Mutations at the interface between a minibinder and GlxA

The target is GlxA, an HTH-type transcriptional regulator from Gammaproteobacteria.

Target sequence: MSHFESVLKNTNLAHLDPSGRTVLSLPCRRVAFVLREHFSMMAFTAAMDTLVTANLMSATPLFQIEVVGEGAQVMSDLGIALPVTTQLADLEGQGLDVLLVCGGFRVRLECAPLLRSRLRQADQQGALLGGLWNGAYFLAEAGLLNDHDCAFHPDGRAMMSELFAQVRVSRQAHVLDRRRMTCAGASSALDMMLGLLEHSGGEGLRRAVEQMLACDRARVLSQVPAAAPDIDPSLPRGVRLALELMHANIEDPIGIDEIAVHAGLSRRHLERLFRRHVQATPPRYYLELRLTHARQLLQHTSKSLTEVAVASGFVSFPHFYRRFRELFSIAPRQFRARSQGWAARHESAVH

Starting binder, the first reference: SMTLEELVEEAKRTMDLSPETIRYMERAYRMIERHPRRLRRLKEQLMEDIRFLIEEYRAGDAEERIQLALALNEIARDTVKAARRVLAQ

Predicted complex (target, then binder):
Amino acid sequence: MSHFESVLKNTNLAHLDPSGRTVLSLPCRRVAFVLREHFSMMAFTAAMDTLVTANLMSATPLFQIEVVGEGAQVMSDLGIALPVTTQLADLEGQGLDVLLVCGGFRVRLECAPLLRSRLRQADQQGALLGGLWNGAYFLAEAGLLNDHDCAFHPDGRAMMSELFAQVRVSRQAHVLDRRRMTCAGASSALDMMLGLLEHSGGEGLRRAVEQMLACDRARVLSQVPAAAPDIDPSLPRGVRLALELMHANIEDPIGIDEIAVHAGLSRRHLERLFRRHVQATPPRYYLELRLTHARQLLQHTSKSLTEVAVASGFVSFPHFYRRFRELFSIAPRQFRARSQGWAARHESAVH
Amino acid sequence: SMTLEELVEEAKRTMDLSPETIRYMERAYRMIERHPRRLRRLKEQLMEDIRFLIEEYRAGDAEERIQLALALNEIARDTVKAARRVLAQ
């Protein structure tokens, strides 16, 4: 399969290394989330969704995720119960790469001998241990945070310092310190897990997942309305107009000569400006844009593969299939099946 | 070089297709055979798609093969629907 160089500055493809060798050689890592009664759904889902998104963006699964608890299900802080895939008593420490304890505002910070045992066992086997919100309490109580920096929810930092003199309680939102990772709350759980992705799969994977899950974070904080969404206002006017036209004409693509005319440029001038400011040719950029649209349709709709191809400006299914696979290193139907099959594959265990 | 009939038979031999997929492909083939001029574009599209899917199936792993067979199901069903629309005009 010939590789197709990304022209979206690799924001969608960084985890899929153009050579393909890094992704193909990465081992699947086992990650277990221990849910405490009244765990923060927001923190847990931000953390889990980071790993699920990484799997969806990879040619092979990078993470096998276990939802661990006591009993058939665990009640969240939202009053929505989640089925457990693995009983805490049955959690095998051997081969476990990451074990995270999911705390929350209403989680009781009490003696948990079984959890302590499993945390110590996982540590002995070399696992990366962590806690969300106040989940780090259970690591500290097990003696597993001595001489480590630890993030913790601000409401409990004084308590942690008083109870565990050998733990360095940090004011940072999240901390990765050797084989320990902790975060203070729900929003920092995403950032902590992006750090895990960088540690496990490199900067490219981290950036790709961050772009997918947190693309609007700065926009929300700035409250600056965009004149044209996601188009850099510092680009020359002709380039901005060309990009706007491409974004508005995905199903019925406009020829590059016509785009140039509408942007007030010659074809050669448009190509020069794209090379300089976009670092891609106009046809290549437009193709990637249409394929990215197709991927969103596969993920978010029930349209057939032929309907997705047509909606993305393709008149040939083989052409669509090849270009999609070249860009994303996964076939279109396989991509859709993985997003749906994750829930089905784990349904019996997440009861 | 292969006719639509030959491509349909090759897909049936190669791709481990469900009975439902086979029924839709054969229906599409028979509609096209009965109305070759009116359905010429659909014939060409279907032939191109089947040829492509056979090639990808042979090169694919087990997961890809399952998804390619399901893709052919979708394509065959869509072709029957498109043929019905053309013939109703």

Everything said here about structure and binding is computed by structure prediction; none of it has been measured.

1. Is E64Q predicted to bring about stronger binding than that of the starting binder? E64 sits on helix 4 of the binder, where it forms a salt bridge with the target's R325. Glutamine is about the same size but carries no charge. Yes, stronger binding is predicted, and Q64 becomes part of the reference. In the new model Q64 has only a slight contact with the target's Q334. The binder's E56 also pairs with R325, which may be why the lost charge is tolerated, but the contacts don't explain the gain itself.

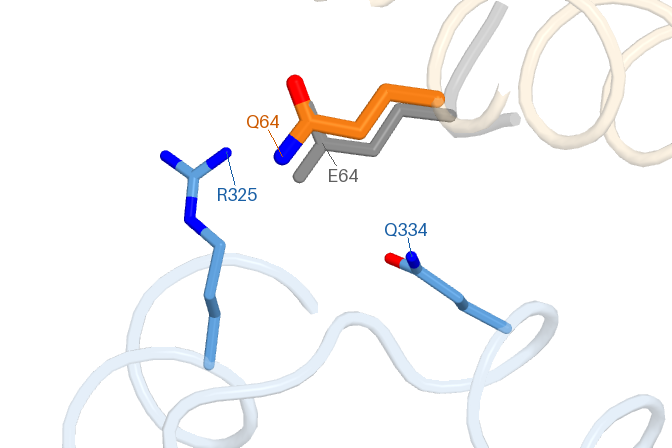
E64Q, with the old side chain in gray, the new one in orange and the target's R325 and Q334 in blue. The close-ups each come from a single predicted structure, whose polar contacts are dashed; only those that persist from model to model count as bonds in the text.

2. What's the predicted binding outcome of D49G and L68E, made together? In the reference, D49 on helix 3 rests against the target's F317, and L68 on helix 4 lies against the target's Y321. One mutation removes a side chain; the other swaps a greasy one for an acid. A reduction is predicted, so the reference stays as it was. Neither new residue is placed reliably in the model. A charge facing the ring of Y321 could be costly, but so could the loss of the D49 side chain, and this variant can't separate the two.

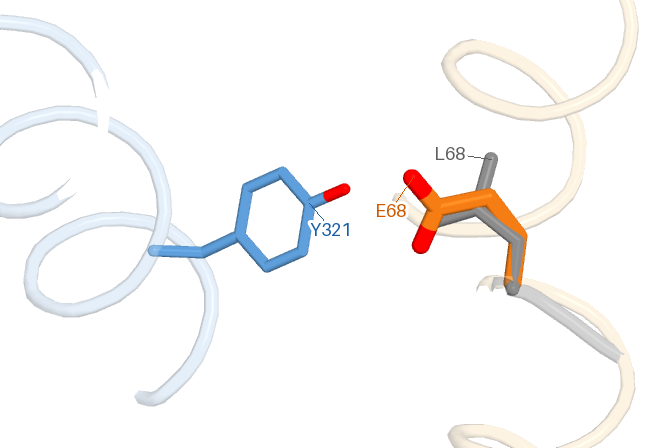
L68E laid onto the earlier design's pose, beside the target's Y321.

3. Consider F52W. Does it raise, lower, or preserve predicted binding to the target? F52, on helix 3, touches four target residues: F317, P318, Y321 and R322. Tryptophan is also aromatic, but larger. The variant is predicted to lower binding, and by a large margin, so F52 remains in the reference. The model offers no trustworthy position for W52. Since the aromatic character is kept, the added bulk is the likelier problem.

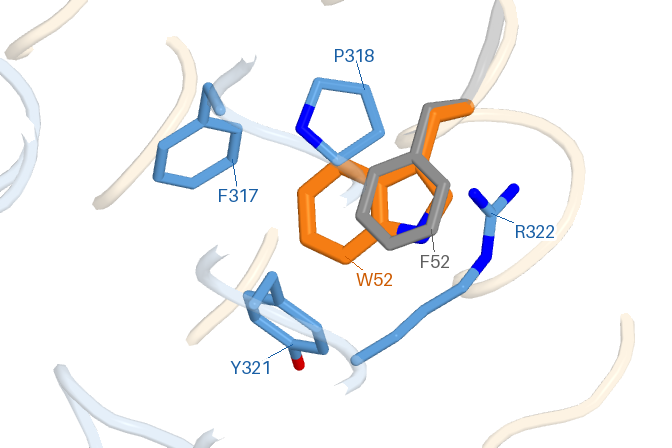
F52W laid onto the earlier design's pose, with the target's F317, P318, Y321 and R322.

4. Comment on whether Q67N is predicted to favour or disfavour binding to the target. Q67, on helix 4, hydrogen-bonds to the target's R333 and lies against its neighbour Q334. Asparagine has the same amide group on a side chain one carbon shorter. The mutation strongly disfavours binding in the prediction, and Q67 is retained. No dependable contacts can be read for N67. Perhaps the shorter side chain can't bring its polar group to R333 in the same way.

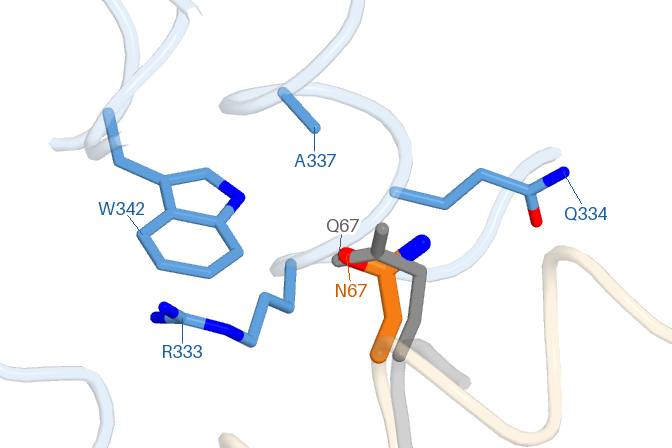
Q67N, with the target's R333, Q334, A337 and W342.

5. Would you be able to tell me whether E56D is predicted to damage the interface between this binder and the target? E56, on helix 3, pairs its charge with the target's R325 and also lies against Y321. Aspartate keeps the negative charge but is one carbon shorter. Yes, binding likely suffers, and the predicted loss is large; E56 stays. The modelled position of D56 is too uncertain to interpret. Because the charge is unchanged, the lost length is the natural suspect.

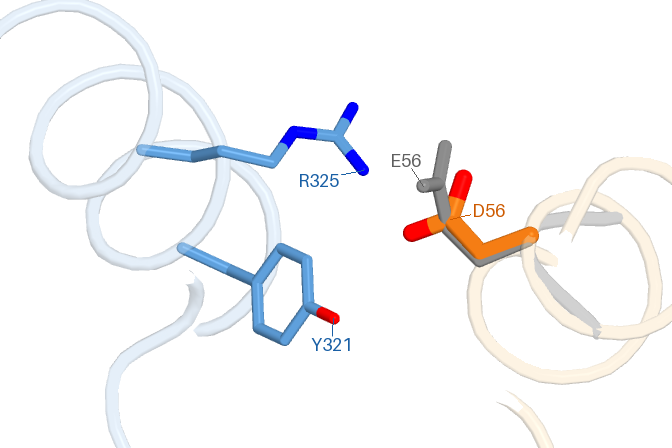
E56D laid onto the earlier design's pose, with the target's Y321 and R325.

6. Is A71Y predicted to bring about stronger binding than that of the reference? A71 is a small residue on helix 4 that makes only slight contact with the target's L305 and R333. Tyrosine would put a large aromatic ring in its place. No, binding is predicted to weaken greatly, and the reference keeps its alanine. Y71 has no well-defined place in the model. The ring is probably too bulky for the space between the two proteins here.

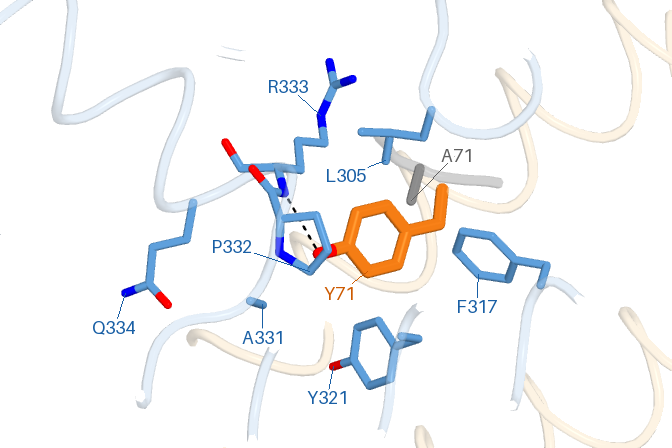
A71Y, with the target's L305, F317, Y321, A331, P332, R333 and Q334.

7. What's the predicted binding outcome of I75Y? I75, also on helix 4, packs its greasy side chain against the target's F317. Tyrosine could in principle offer a ring to that ring, but it is larger and carries a hydroxyl group. A severe reduction is predicted, so I75 is kept. Y75 can't be located with any certainty. Its extra size, its polar group or both may be poorly suited to this spot.

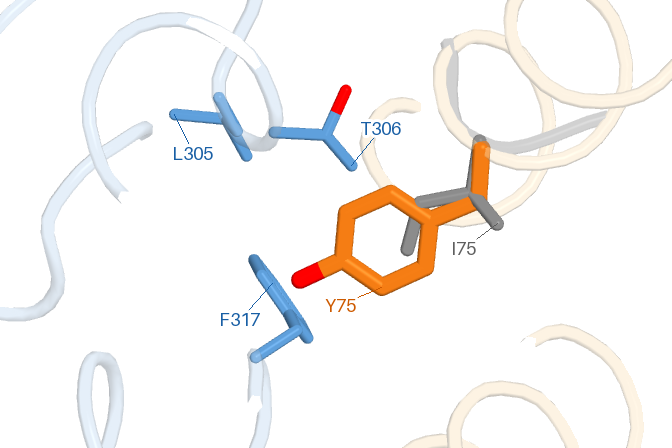
I75Y laid onto the earlier design's pose, with the target's L305, T306 and F317.

8. Consider F52V. Does it raise, lower, or preserve predicted binding to the target? This is the phenylalanine of the third variant, still touching the target's F317, P318, Y321 and R322. Valine is greasy too, but smaller and without a ring. Binding is predicted to fall far below that of the reference, which is left unchanged. The model gives V52 no clear contacts. Valine probably covers too little of the surface that phenylalanine fills, so position 52 seems to tolerate neither the larger nor the smaller replacement.

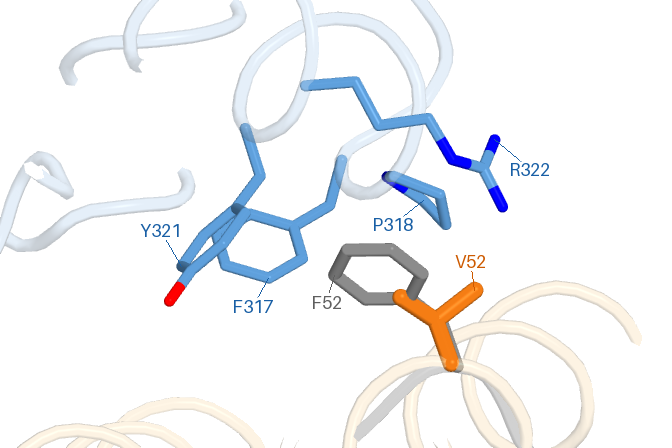
F52V laid onto the earlier design's pose, with the target's F317, P318, Y321 and R322.

9. Comment on whether L70E is predicted to favour or disfavour binding to the target. L70, on helix 4, lies against the target's R333. Glutamate would bring a negative charge close to that positive one. The prediction is that it strongly disfavours binding, and L70 stays in the reference. E70 has no reliable position, so no salt bridge can be claimed. Opposite charges ought to attract, and the contacts don't explain why the variant does so poorly.

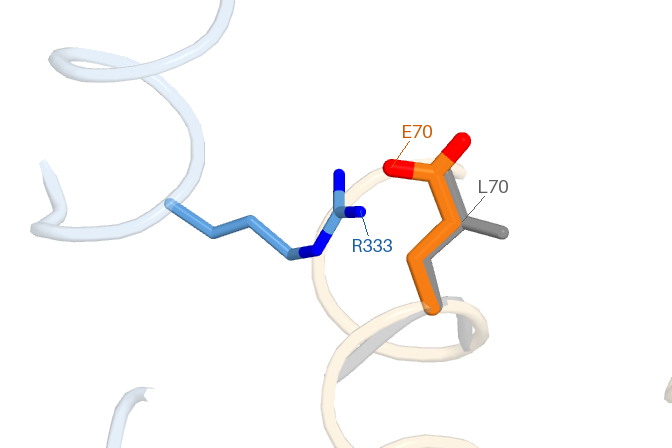
L70E laid onto the earlier design's pose, with the target's R333.

10. Would you be able to tell me whether E63G is predicted to damage the interface between this binder and the target? E63, on helix 4, hydrogen-bonds to the target's Q334 and also packs against it. Glycine has no side chain with which to do either. Yes, binding likely suffers, with a large predicted drop, and E63 is retained. Nothing firm can be said about contacts around G63. The missing polar side chain is a plausible cause, and glycine also tends to loosen a helix.

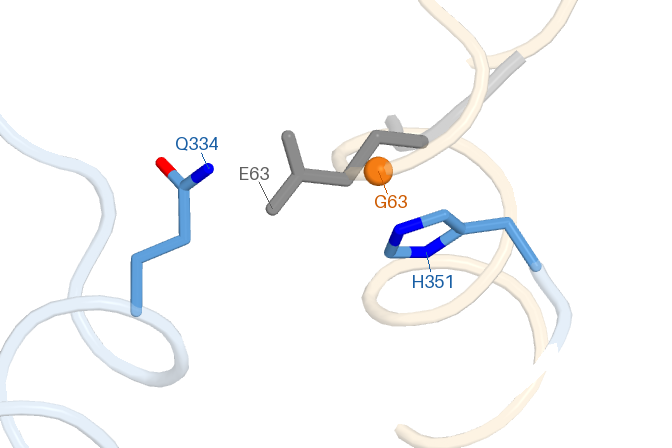
E63G, with the target's Q334 and H351.

11. Is the pair Q67G and I75Y predicted to bring about stronger binding than that of the reference? Q67 still hydrogen-bonds to the target's R333 and packs on Q334, while I75 lies against F317. The variant strips one side chain away and enlarges the other. No, much weaker binding is predicted, and neither mutation is adopted. Both new residues are left without a settled position. I75Y also did very badly by itself, so it may account for the result, and what Q67G adds remains unknown.

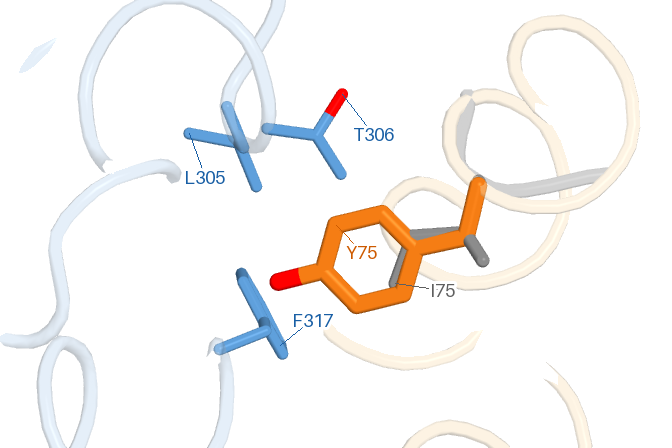
I75Y, from the variant that also carries Q67G, laid onto the earlier design's pose with the target's L305, T306 and F317.

12. What's the predicted binding outcome of A71V? Alanine 71 still makes only slight contact with the target's L305 and R333. Valine is greasy like alanine and a little larger, though far smaller than tyrosine. An improvement is predicted, and V71 joins the reference. V71 now packs against L305, F317 and R333, and I75 gains contact with T306. In exchange, F52 loses its packing on F317, E56 on Y321 and E63 on Q334. A modest increase in nonpolar bulk seems to suit this spot where a large ring does not.

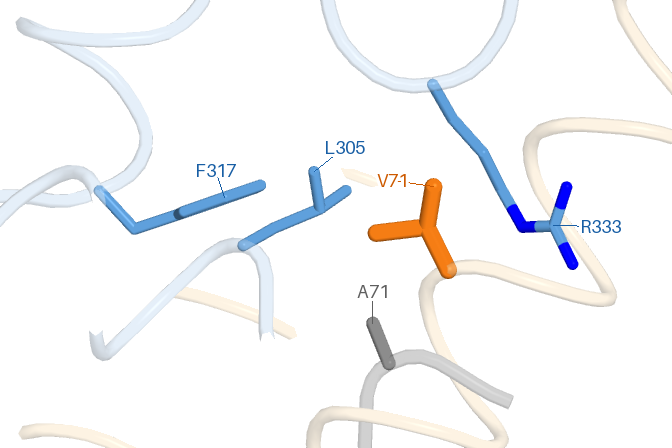
A71V, with the target's L305, F317 and R333.

13. Consider D78L. Does it raise, lower, or preserve predicted binding to the target? D78, on helix 4, hydrogen-bonds to the target's S304 and T306. Leucine is of similar size, but its side chain can't form hydrogen bonds. The variant is predicted to lower binding severely, and D78 remains. L78 has no dependable pose. The likely reason is that two polar target residues lose their polar partner.

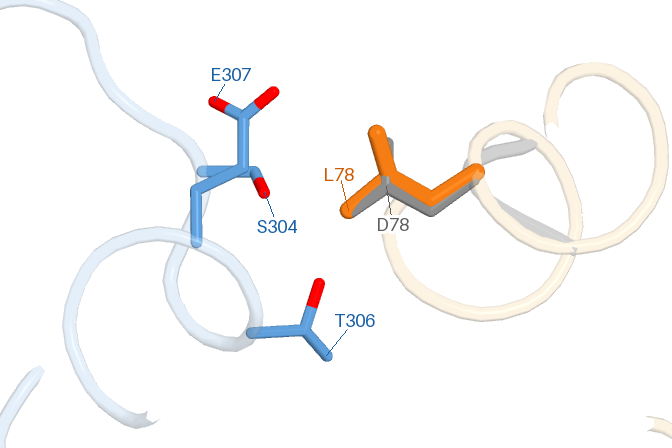
D78L laid onto the earlier design's pose, with the target's S304, T306 and E307.

14. Comment on whether D49N is predicted to favour or disfavour binding to the target. In the current reference, D49 makes only slight contact with the target's F317 and P318. Asparagine is nearly the same size and still polar, but it is uncharged. It favours binding, according to the prediction, and N49 enters the reference. N49 now packs against F317. A neutral side chain may simply be more at ease than a charged one beside these nonpolar residues.

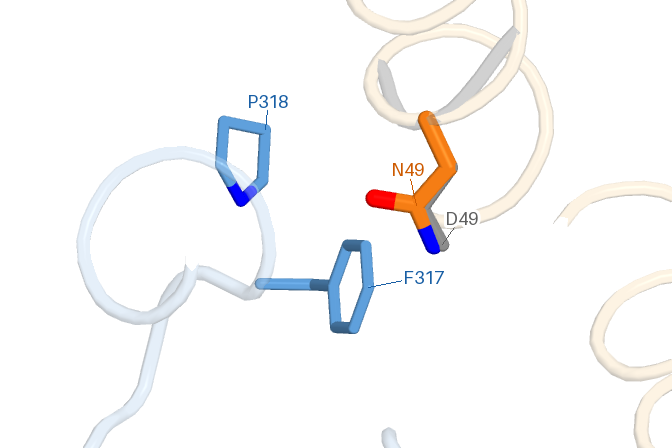
D49N, with the old binder laid onto the new pose beside the target's F317 and P318.

15. Would you be able to tell me whether P19E is predicted to damage the interface between this binder and the target? P19 is on helix 2 and has no steady contact with the target. The mutation replaces a rigid, nonpolar residue with a flexible, charged one. No, binding likely holds: the prediction is about level with the reference, which keeps its proline. E19 has no steady contact with the target either, so a small effect is unsurprising.

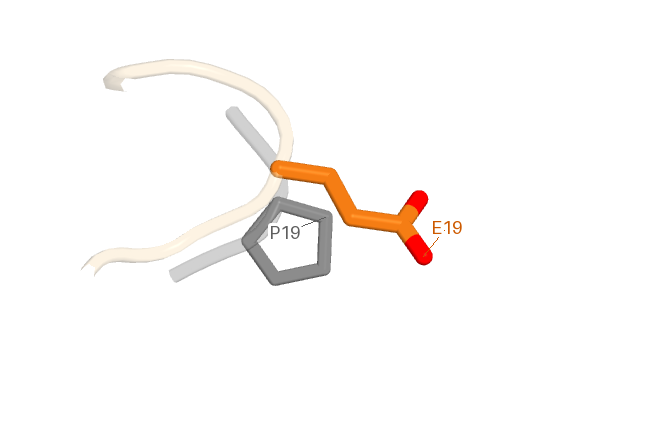
P19E, with no target residue close enough to be drawn.

16. Is Q67L predicted to bring about stronger binding than that of the reference? Q67 hydrogen-bonds to the target's R333 and packs on Q334. Leucine gives up the polar group for a purely greasy side chain. No; predicted binding roughly matches the reference, which keeps Q67. L67 packs on both R333 and Q334, while the nearby L70 loses its packing on R333. The new nonpolar contact may offset the lost hydrogen bond, something the similarly sized but polar asparagine did not manage.

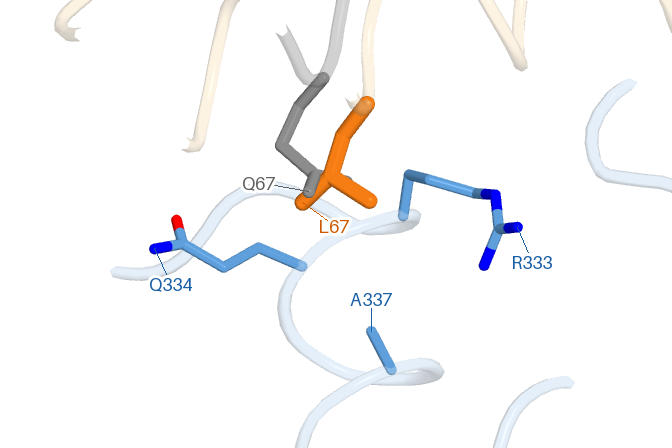
Q67L, with the target's R333, Q334 and A337.

17. What's the predicted binding outcome of Q67L and L70E together? In the reference, Q67 hydrogen-bonds to the target's R333 and packs on Q334, and L70 also packs on R333. The variant puts a greasy residue at 67 and an acid at 70. An improvement is predicted, and both mutations are carried forward. L67 packs on R333 and Q334, E70 forms a salt bridge with R333, and E63 gains one with R338. Q67L alone changed little, and L70E alone did badly in an earlier reference, so the benefit may depend on the pairing. Perhaps R333, no longer bonded to Q67, is free to pair with E70.

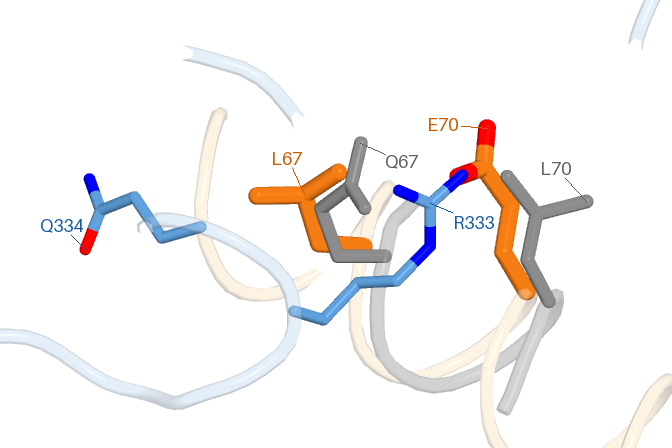
Q67L and L70E, with the target's R333 and Q334.

The overall best is this last variant, which carries E64Q, A71V, D49N, Q67L and L70E. It is predicted to bind far better than the starting binder.

Final binder sequence: SMTLEELVEEAKRTMDLSPETIRYMERAYRMIERHPRRLRRLKEQLMENIRFLIEEYRAGDAEQRILLAEVLNEIARDTVKAARRVLAQ

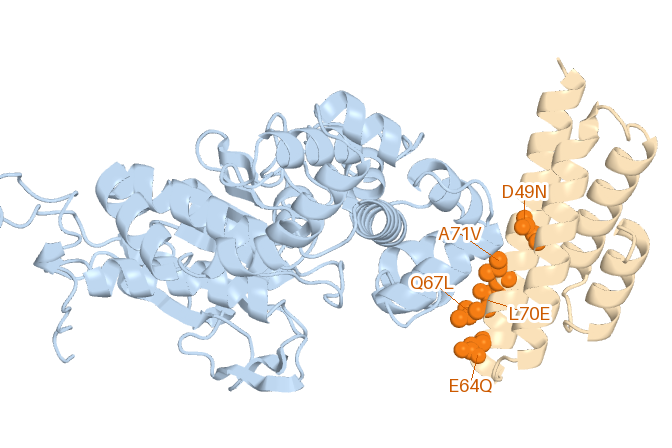
The whole final complex, with the target in pale blue, the binder in pale orange and the side chains that differ from the start as orange spheres.

What does this target want from a binder? The predictions favor a greasy centre with polar and charged partners around it. Near the target's F317, P318 and Y321, position 52 calls for phenylalanine, since both tryptophan and valine are predicted to do far worse. Position 75 wants isoleucine rather than tyrosine, and position 71 a small, branched, greasy residue such as valine, not a large ring. Leucine at 68 lies against Y321; an acid there looks risky, though it was tried only alongside D49G. At 49, neutral asparagine is favored over aspartate.

The target's arginines reward well-placed acids. Position 56 needs the full length of glutamate to reach R325, while 64 can do without its charge. E63 serves Q334 and R338, and should not become glycine. Around R333, leucine at 67 with glutamate at 70 is the favored combination; glutamate at 70 beside Q67 is best avoided, although that was tested before 49 and 71 changed. Asparagine at 67 is also a poor choice.

At the far end of helix 4, D78 should stay polar to hydrogen-bond with S304 and T306. E74, which hydrogen-bonds to the backbone of L305, and E48, which hydrogen-bonds to S316 and packs on P318, were never varied, so keeping them is the cautious choice. Position 19, away from the interface, matters little in the one change tried.